User: The target is the Coenzyme Q-binding protein COQ10 START domain-containing protein from Actinomycetes.

Target sequence: MPTVTVESLVPAAMGADADTVFSAICDVERFADQTDEVRSVTVTARQDGTQDSEWAVTFRNGILCWSERERIDHSARTITFRQLDGDFERFDGEWAVVEFGPDTIVTFTAHFDLGMPSLAAIIDPIAEEALRASIQAILRGLLGEELVFLDTASYPVASDAETPS

Starting minibinder: PSRKEIKAIKEAMAILLELFAAYFKSKVDSNNFTQEEKERLVERYGKFFNLVLSHLIKHVNTEETQQAKKESLKKFRKRLKKIIN

Predicted structure:
């Protein structure tokens, strides 16, 4: 099952500490105001540290829709989520916010399943790229254009022997 | 983009359509889905096929390749609807 990880550094110079960053990520209903990547999000239920929400998110030339349940842990600064119903076969993951010296690190990790295992070699890399791009766009909208993504570079760093294509 | 390149892209779209449609048919035939579940699968697979086609043409995005994508997606959805009916 494919996994996407988006790791970003929020420099202290941007003026937000870890608590401020975590609060921005928790306030999911404001995502649609902060980035064009999110068409809509509506919290449909809230109980004791959990909430249910409905999402519509741009995904390349289309829109993915789903509902999810989120658990917010303020002491750990984590939000875990899982799809209840929607366009994925399975979609679950975690936002984590940690202090890194004077800076803040935000990590998004998710498992996704499109329900087409025989075609995974074709579609999973494409879907991973699209989901990564969507998460990066959301983070830029929430936290600012100056955050730094720490993910492994998509181009080979160790090889200038580049593709023979 | 060259005429040969555009032709190759349209041929790739046709191959991908047959692969996705065959997989969809196999999934529907080997499971006991309700009609409502089958219709949701048609919608989901349409979104995923569109994602793959959009990726295929991202570096050769012309009016002709966009139109070819739209026609292929329409044909794909018709094929899947036929499979579940």
């Amino acid at each position: 099952m494919p996994t996407v990880t988006v790791e970003s550094l929020v420099p202290a110079a941007m003026g937000a500490d870890a608590d401020t960053v975590f609060s921005a990520i928790c306030d999911v209903e404001r995502f649609a105001d902060q980035t064009d990547e999110v068409r809509s999000v509506t919290v449909t239920a809230r109980q004791d540290g959990t909430q249910d929400s409905e999402w519509a998110v741009t995904f390349r030339n289309g829109i993915l829709c789903w509902s999810e349940r989120e658990r917010i842990d303020h002491s750990a600064r984590t939000i875990t989520f899982r799809q209840l119903d929607g366009d994925f076969e399975r979609f679950d993951g975690e936002w984590a916010v940690v202090e890194f010296g004077p800076d803040t690190i935000v990590t998004f990790t998710a498992h996704f399943d499109l329900g087409m295992p025989s075609l995974a070699a074709i579609i999973d890399p494409i879907a991973e790229e699209a989901l990564r791009a969507s998460i990066q766009a959301i983070l830029r909208g929430l936290l600012g254009e100056e955050l730094v993504f720490l993910d492994t570079a998509s181009y080979p760093v160790a090889s200038d022997a580049e593709t023979p294509s | 983009p060259s005429r040969k390149e555009i032709k190759a892209i349209k041929e790739a779209m046709a191959i991908l359509l047959e692969l996705f449609a065959a997989y969809f048919k196999s999934k529907v035939d080997s499971n006991n889905f309700t009609q409502e579940e089958k219709e949701r699968l048609v919608e989901r697979y349409g979104k995923f096929f569109n994602l793959v086609l959009s990726h295929l043409i991202k570096h050769v995005n012309t009016e002709e390749t966009q139109q070819a994508k739209k026609e292929s997606l329409k044909k794909f959805r018709k094929r899947l609807k036929k499979i579940i009916n």

All structures and outcomes here are computed predictions, not laboratory measurements.

Does replacing the binder's Phe48 with Ile leave predicted affinity intact?

Model: Yes, predicted affinity is about the same, so the starting binder remains the working design. Either side chain, on helix 2, rests against the target's Leu114, Met116 and Ile123, suggesting that this hydrophobic patch does not require a ring.

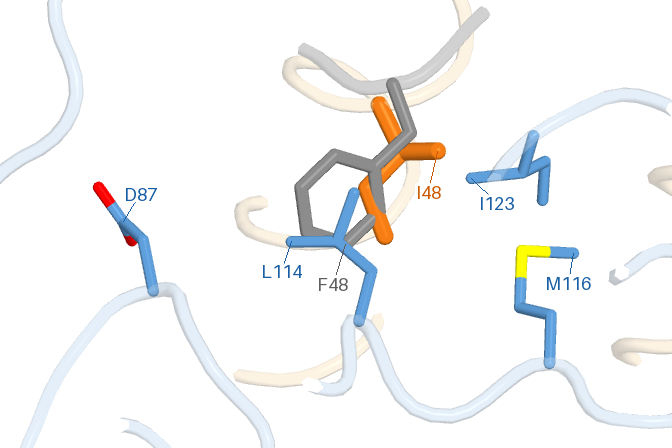
Phe48 to Ile, with the old side chain gray, the new one orange, and target residues Asp87, Leu114, Met116 and Ile123 blue. In every panel, a dashed line is a polar contact in that particular model; the discussion ignores those that don't recur across predictions.

User: Is Phe48 to Tyr likely to reinforce the interaction?

Model: Yes, it is predicted to, and Tyr48 joins the working design. The ring keeps the same hydrophobic neighbors, while the added hydroxyl hydrogen-bonds to the target's backbone at Asp87 and Leu114, which probably explains the gain.

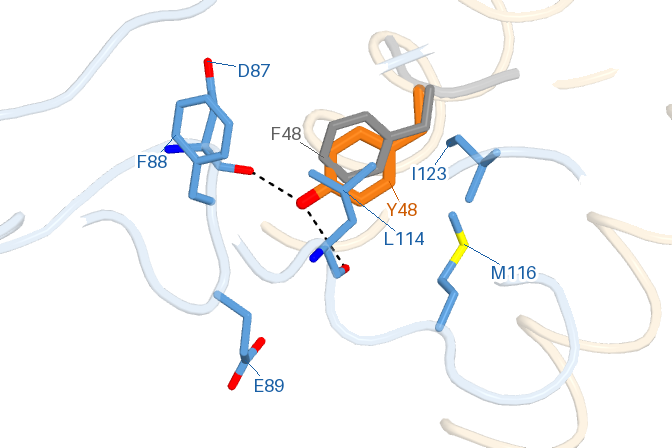
Phe48 to Tyr beside target residues Asp87, Leu114, Met116 and Ile123.

User: By your best estimate, does Tyr48 to Lys strengthen, weaken or preserve binding?

Model: It weakens binding greatly, by this estimate, so Tyr48 stays. No reliable binding arrangement emerges. A flexible, charged side chain may be a poor substitute for a ring among the target's Leu114, Met116 and Ile123.

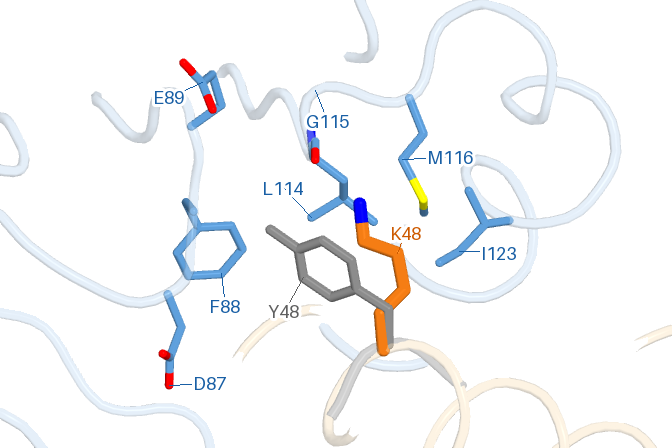
Tyr48 to Lys, overlaid on the earlier pose, with target residues Asp87, Leu114, Met116 and Ile123.

User: Does Ser54 to His give the target a stronger partner than the working design?

Model: Yes, a stronger predicted partner, and His54 is carried forward. On helix 2, serine only grazes the target's Asn61, whereas the larger histidine lies against both Arg60 and Asn61, plausibly filling space beside that loop. Elsewhere, the gains include a hydrogen bond from binder Asn50 to target Asn61 and a salt bridge from binder Lys27 to target Glu89.

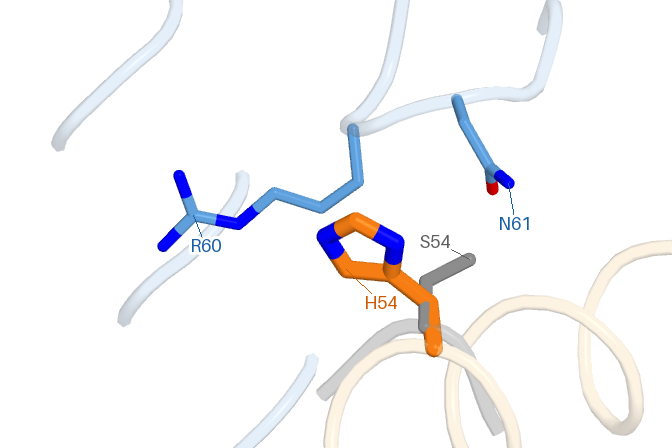
Ser54 to His beside target residues Arg60 and Asn61.

User: Does Arg44 to Ile leave affinity intact?

Model: No, predicted affinity drops sharply, and Arg44 stays. This helix 2 arginine forms a salt bridge with the target's Glu89 and hydrogen-bonds to its backbone at Gly86 and Asp87. Isoleucine can do neither, which may be why the variant cannot be placed with confidence.

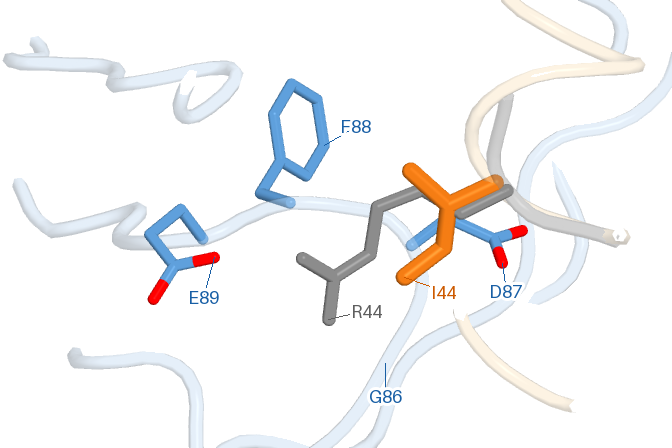
Arg44 to Ile, overlaid on the earlier pose, with target residues Gly86, Asp87 and Glu89.

User: Are Tyr23 to Glu and Tyr45 to Ile together likely to reinforce the interaction?

Model: Yes, the modelled interaction is reinforced, and both enter the working design. On helix 1, Glu23 trades tyrosine's hydrogen bond to the backbone of target Gly115 for bonds to the side chain and backbone of target Ser118, both suitable donors for a carboxylate. Ile45, on helix 2, still touches target Met116. Binder Leu19 now reaches target Leu119, although binder Arg44 loses its bonds to the target's backbone. This step cannot separate the two replacements' contributions.

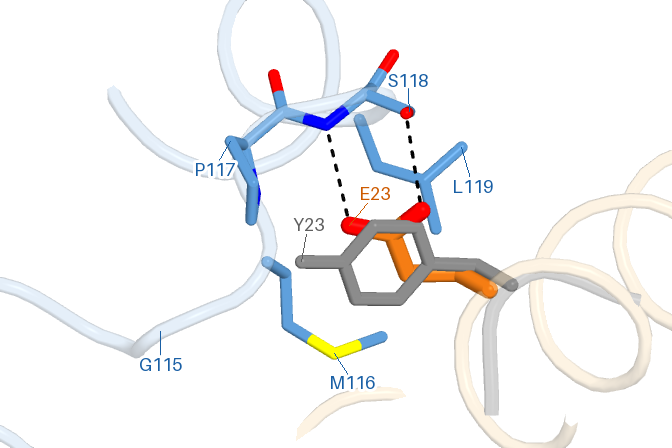
Tyr23 to Glu beside the target's Gly115 through Leu119.

User: In this background, would you estimate that Tyr48 to Lys strengthens, weakens or preserves binding?

Model: It again weakens predicted binding greatly and is set aside. Lysine retains tyrosine's packing and its bonds to the target's backbone at Asp87 and Leu114, so the local contacts do not explain the drop. Burying a charge may be costly, and binder Glu23 also loses much of its contact with target Ser118 and Leu119.

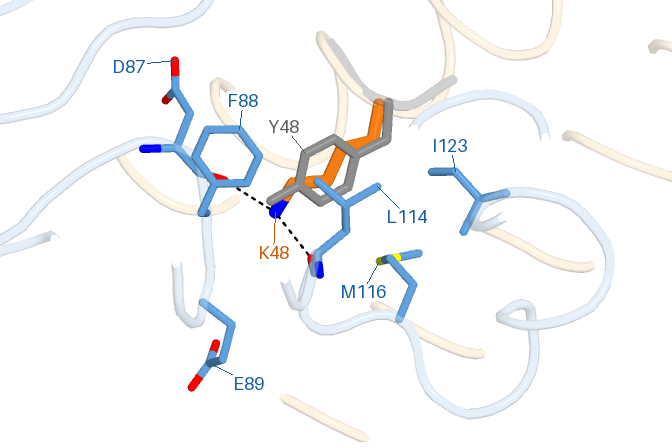
Tyr48 to Lys beside target residues Asp87, Leu114, Met116 and Ile123.

User: Could you check whether Arg40 to Lys gives the target a stronger partner?

Model: It gives a roughly equivalent one in the prediction, so Arg40 stays. The helix 2 arginine pairs with the target's Asp85, while lysine finds no lasting contact. That salt bridge appears to contribute little.

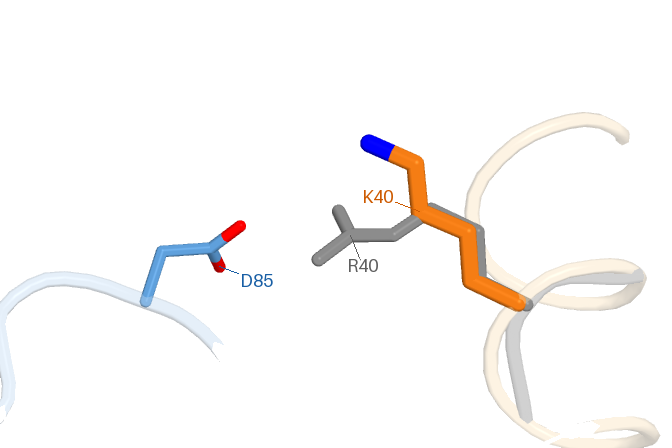
Arg40 to Lys with target residue Asp85.

User: Do Phe20 to Met and Val52 to Leu together leave affinity intact?

Model: No, computed affinity falls steeply, and neither is kept. On helix 1, Met20 still meets the target's Met116 and Leu119 but loses Ile123. On helix 2, Leu52 touches target Ile123 instead of Ile122 and Ile126. Binder Leu16 also parts from target Ile122. Shape seems to matter as well as hydrophobicity, though either replacement could be responsible.

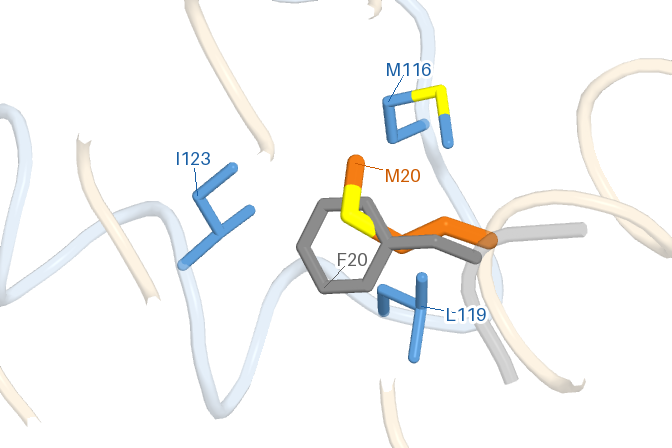
Phe20 to Met beside target residues Met116, Leu119 and Ile123.

User: Is the interaction likely to be reinforced by Glu23 to Ser with Tyr48 to Phe?

Model: No, it is predicted to be badly undermined, and the working design stands. The shorter Ser23 still hydrogen-bonds to target Ser118, but no longer to its backbone. Phe48 lacks the hydroxyl that bonds to the target's backbone at Asp87 and Leu114, and both it and binder Phe20 lose target Met116. Losses at both positions may contribute.

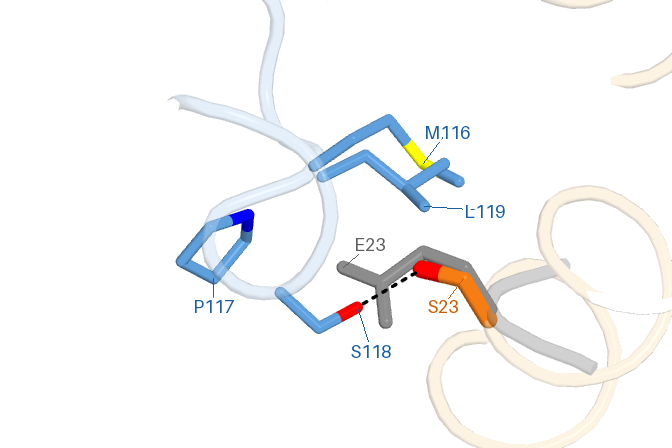
Glu23 to Ser beside the target's Met116 through Leu119.

User: What is your estimate for Val52 to Asp: stronger, weaker or preserved binding?

Model: Much weaker, by this estimate, so Val52 stays. Valine sits against the target's Ile122 and Ile126, while the variant has no dependable predicted placement. Aspartate would presumably push a charge against that nonpolar helix face.

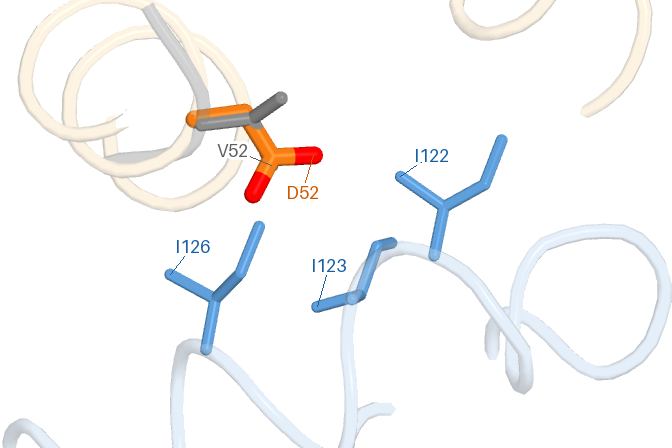
Val52 to Asp, overlaid on the earlier pose, with target residues Ile122, Ile123 and Ile126.

User: Does Lys27 to Leu make a stronger partner than the working design?

Model: No, a far weaker one is predicted, and Lys27 stays. From helix 1, lysine pairs with the target's Glu89 and hydrogen-bonds to its backbone at Gly115. Leucine offers neither charge nor a side-chain donor, a likely reason the modelled complex becomes uncertain.

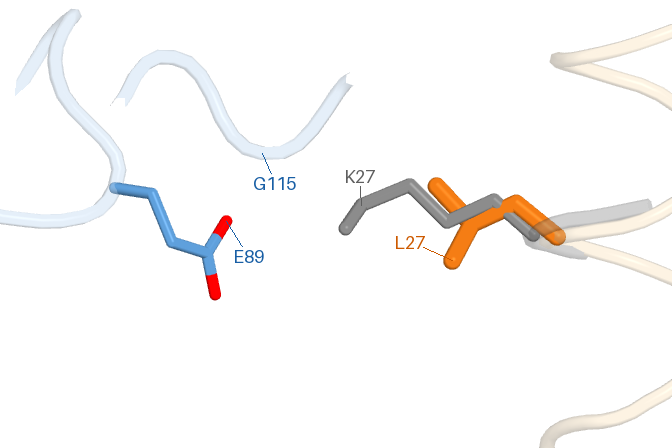
Lys27 to Leu, overlaid on the earlier pose, with target residues Glu89 and Gly115.

User: Is affinity intact after Lys69 to His?

Model: Yes, expected affinity is about the same, and the working design keeps Lys69. Either residue, on helix 3, only brushes the target's Asn61, so the position seems peripheral.

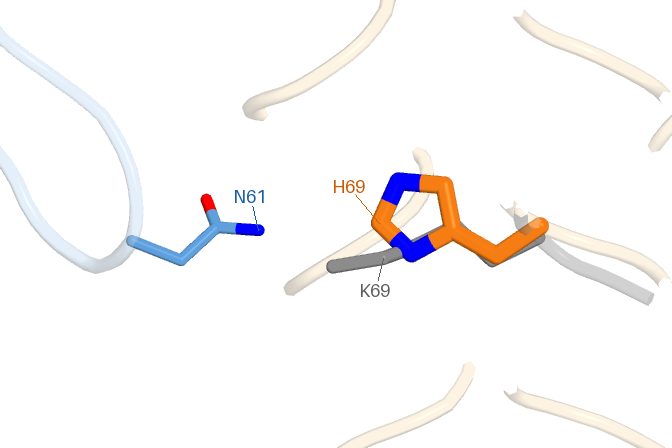
Lys69 to His with target residue Asn61.

User: Is His55 to Trp likely to reinforce the interaction?

Model: No, it is predicted to undermine it, so His55 stays. Both rings lean from helix 2 onto the target's Ile126. The added bulk gains no new partner, and the contacts leave the decline unexplained.

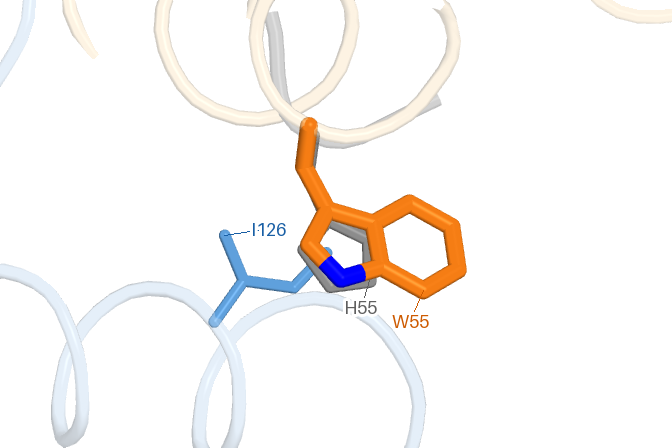
His55 to Trp beside target residue Ile126.

User: Would you expect His55 to Met to strengthen, weaken or preserve binding?

Model: It weakens predicted binding and is not adopted. Methionine keeps target Ile126 and adds target Arg60, while binder Lys58 gains a salt bridge to target Glu129. Nothing in these contacts accounts for the loss, and more contacts need not mean a better design.

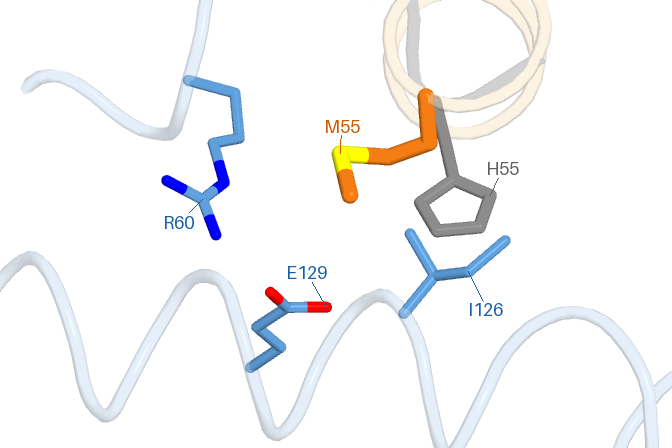
His55 to Met with target residues Arg60, Ile126 and Glu129.

User: Do Arg44 to His and Asn50 to Leu together give the target a stronger partner?

Model: No, a much weaker predicted partner, and both are discarded. The variant has no trustworthy position on the target. Histidine, shorter and mostly neutral, probably cannot maintain arginine's salt bridge to target Glu89, and leucine, also on helix 2, cannot reproduce asparagine's hydrogen bond to target Asn61. Their separate effects are unresolved.

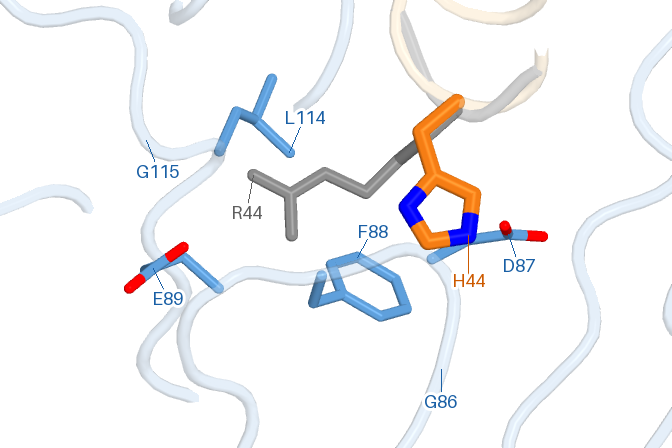
Arg44 to His, overlaid on the earlier pose, with target residues Gly86, Asp87 and Glu89.

User: Which design is best overall?

Model: The one carrying Tyr23 to Glu, Tyr45 to Ile, Phe48 to Tyr and Ser54 to His. It is predicted to bind far better than the start, with a confidently modelled interface.

Final sequence: PSRKEIKAIKEAMAILLELFAAEFKSKVDSNNFTQEEKERLVERIGKYFNLVLHHLIKHVNTEETQQAKKESLKKFRKRLKKIIN

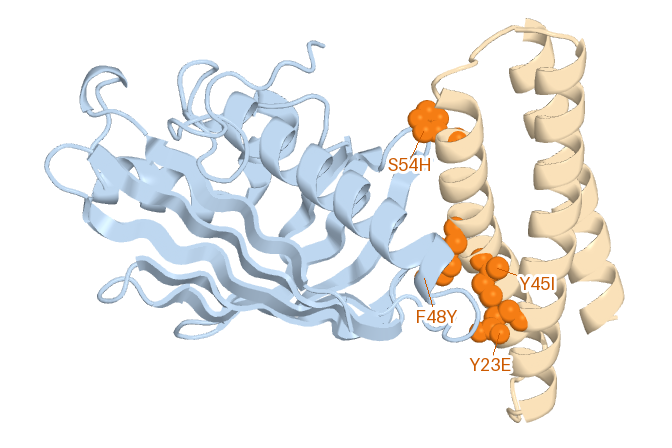
The final complex, with the target pale blue, the binder pale orange, and side chains that differ from the start as orange spheres.

User: What does this target want from a binder?

Model: The predictions favor a hydrophobic center bordered by specific polar contacts. The binder's Leu16, Leu19, Phe20, Ile45, Leu51 and Val52 cover the target's nonpolar surface around Met116, Leu119, Ile122, Ile123 and Ile126. At binder position 48, tyrosine does best of the residues tried, combining packing with hydrogen bonds to the target's backbone.

Around that center, they favor long, positive side chains at binder positions 27 and 44, facing target Glu89, and histidines at 54 and 55, against the target's Arg60 loop and Ile126 respectively. Binder Glu23, which bonds to target Ser118, is favored in combination with Ile45. Binder positions 40 and 69 tolerate the replacements tried.

The predictions argue against putting charge at binder positions 48 or 52, making 27 or 44 hydrophobic, using tryptophan or methionine at 55, and pairing Met20 with Leu52.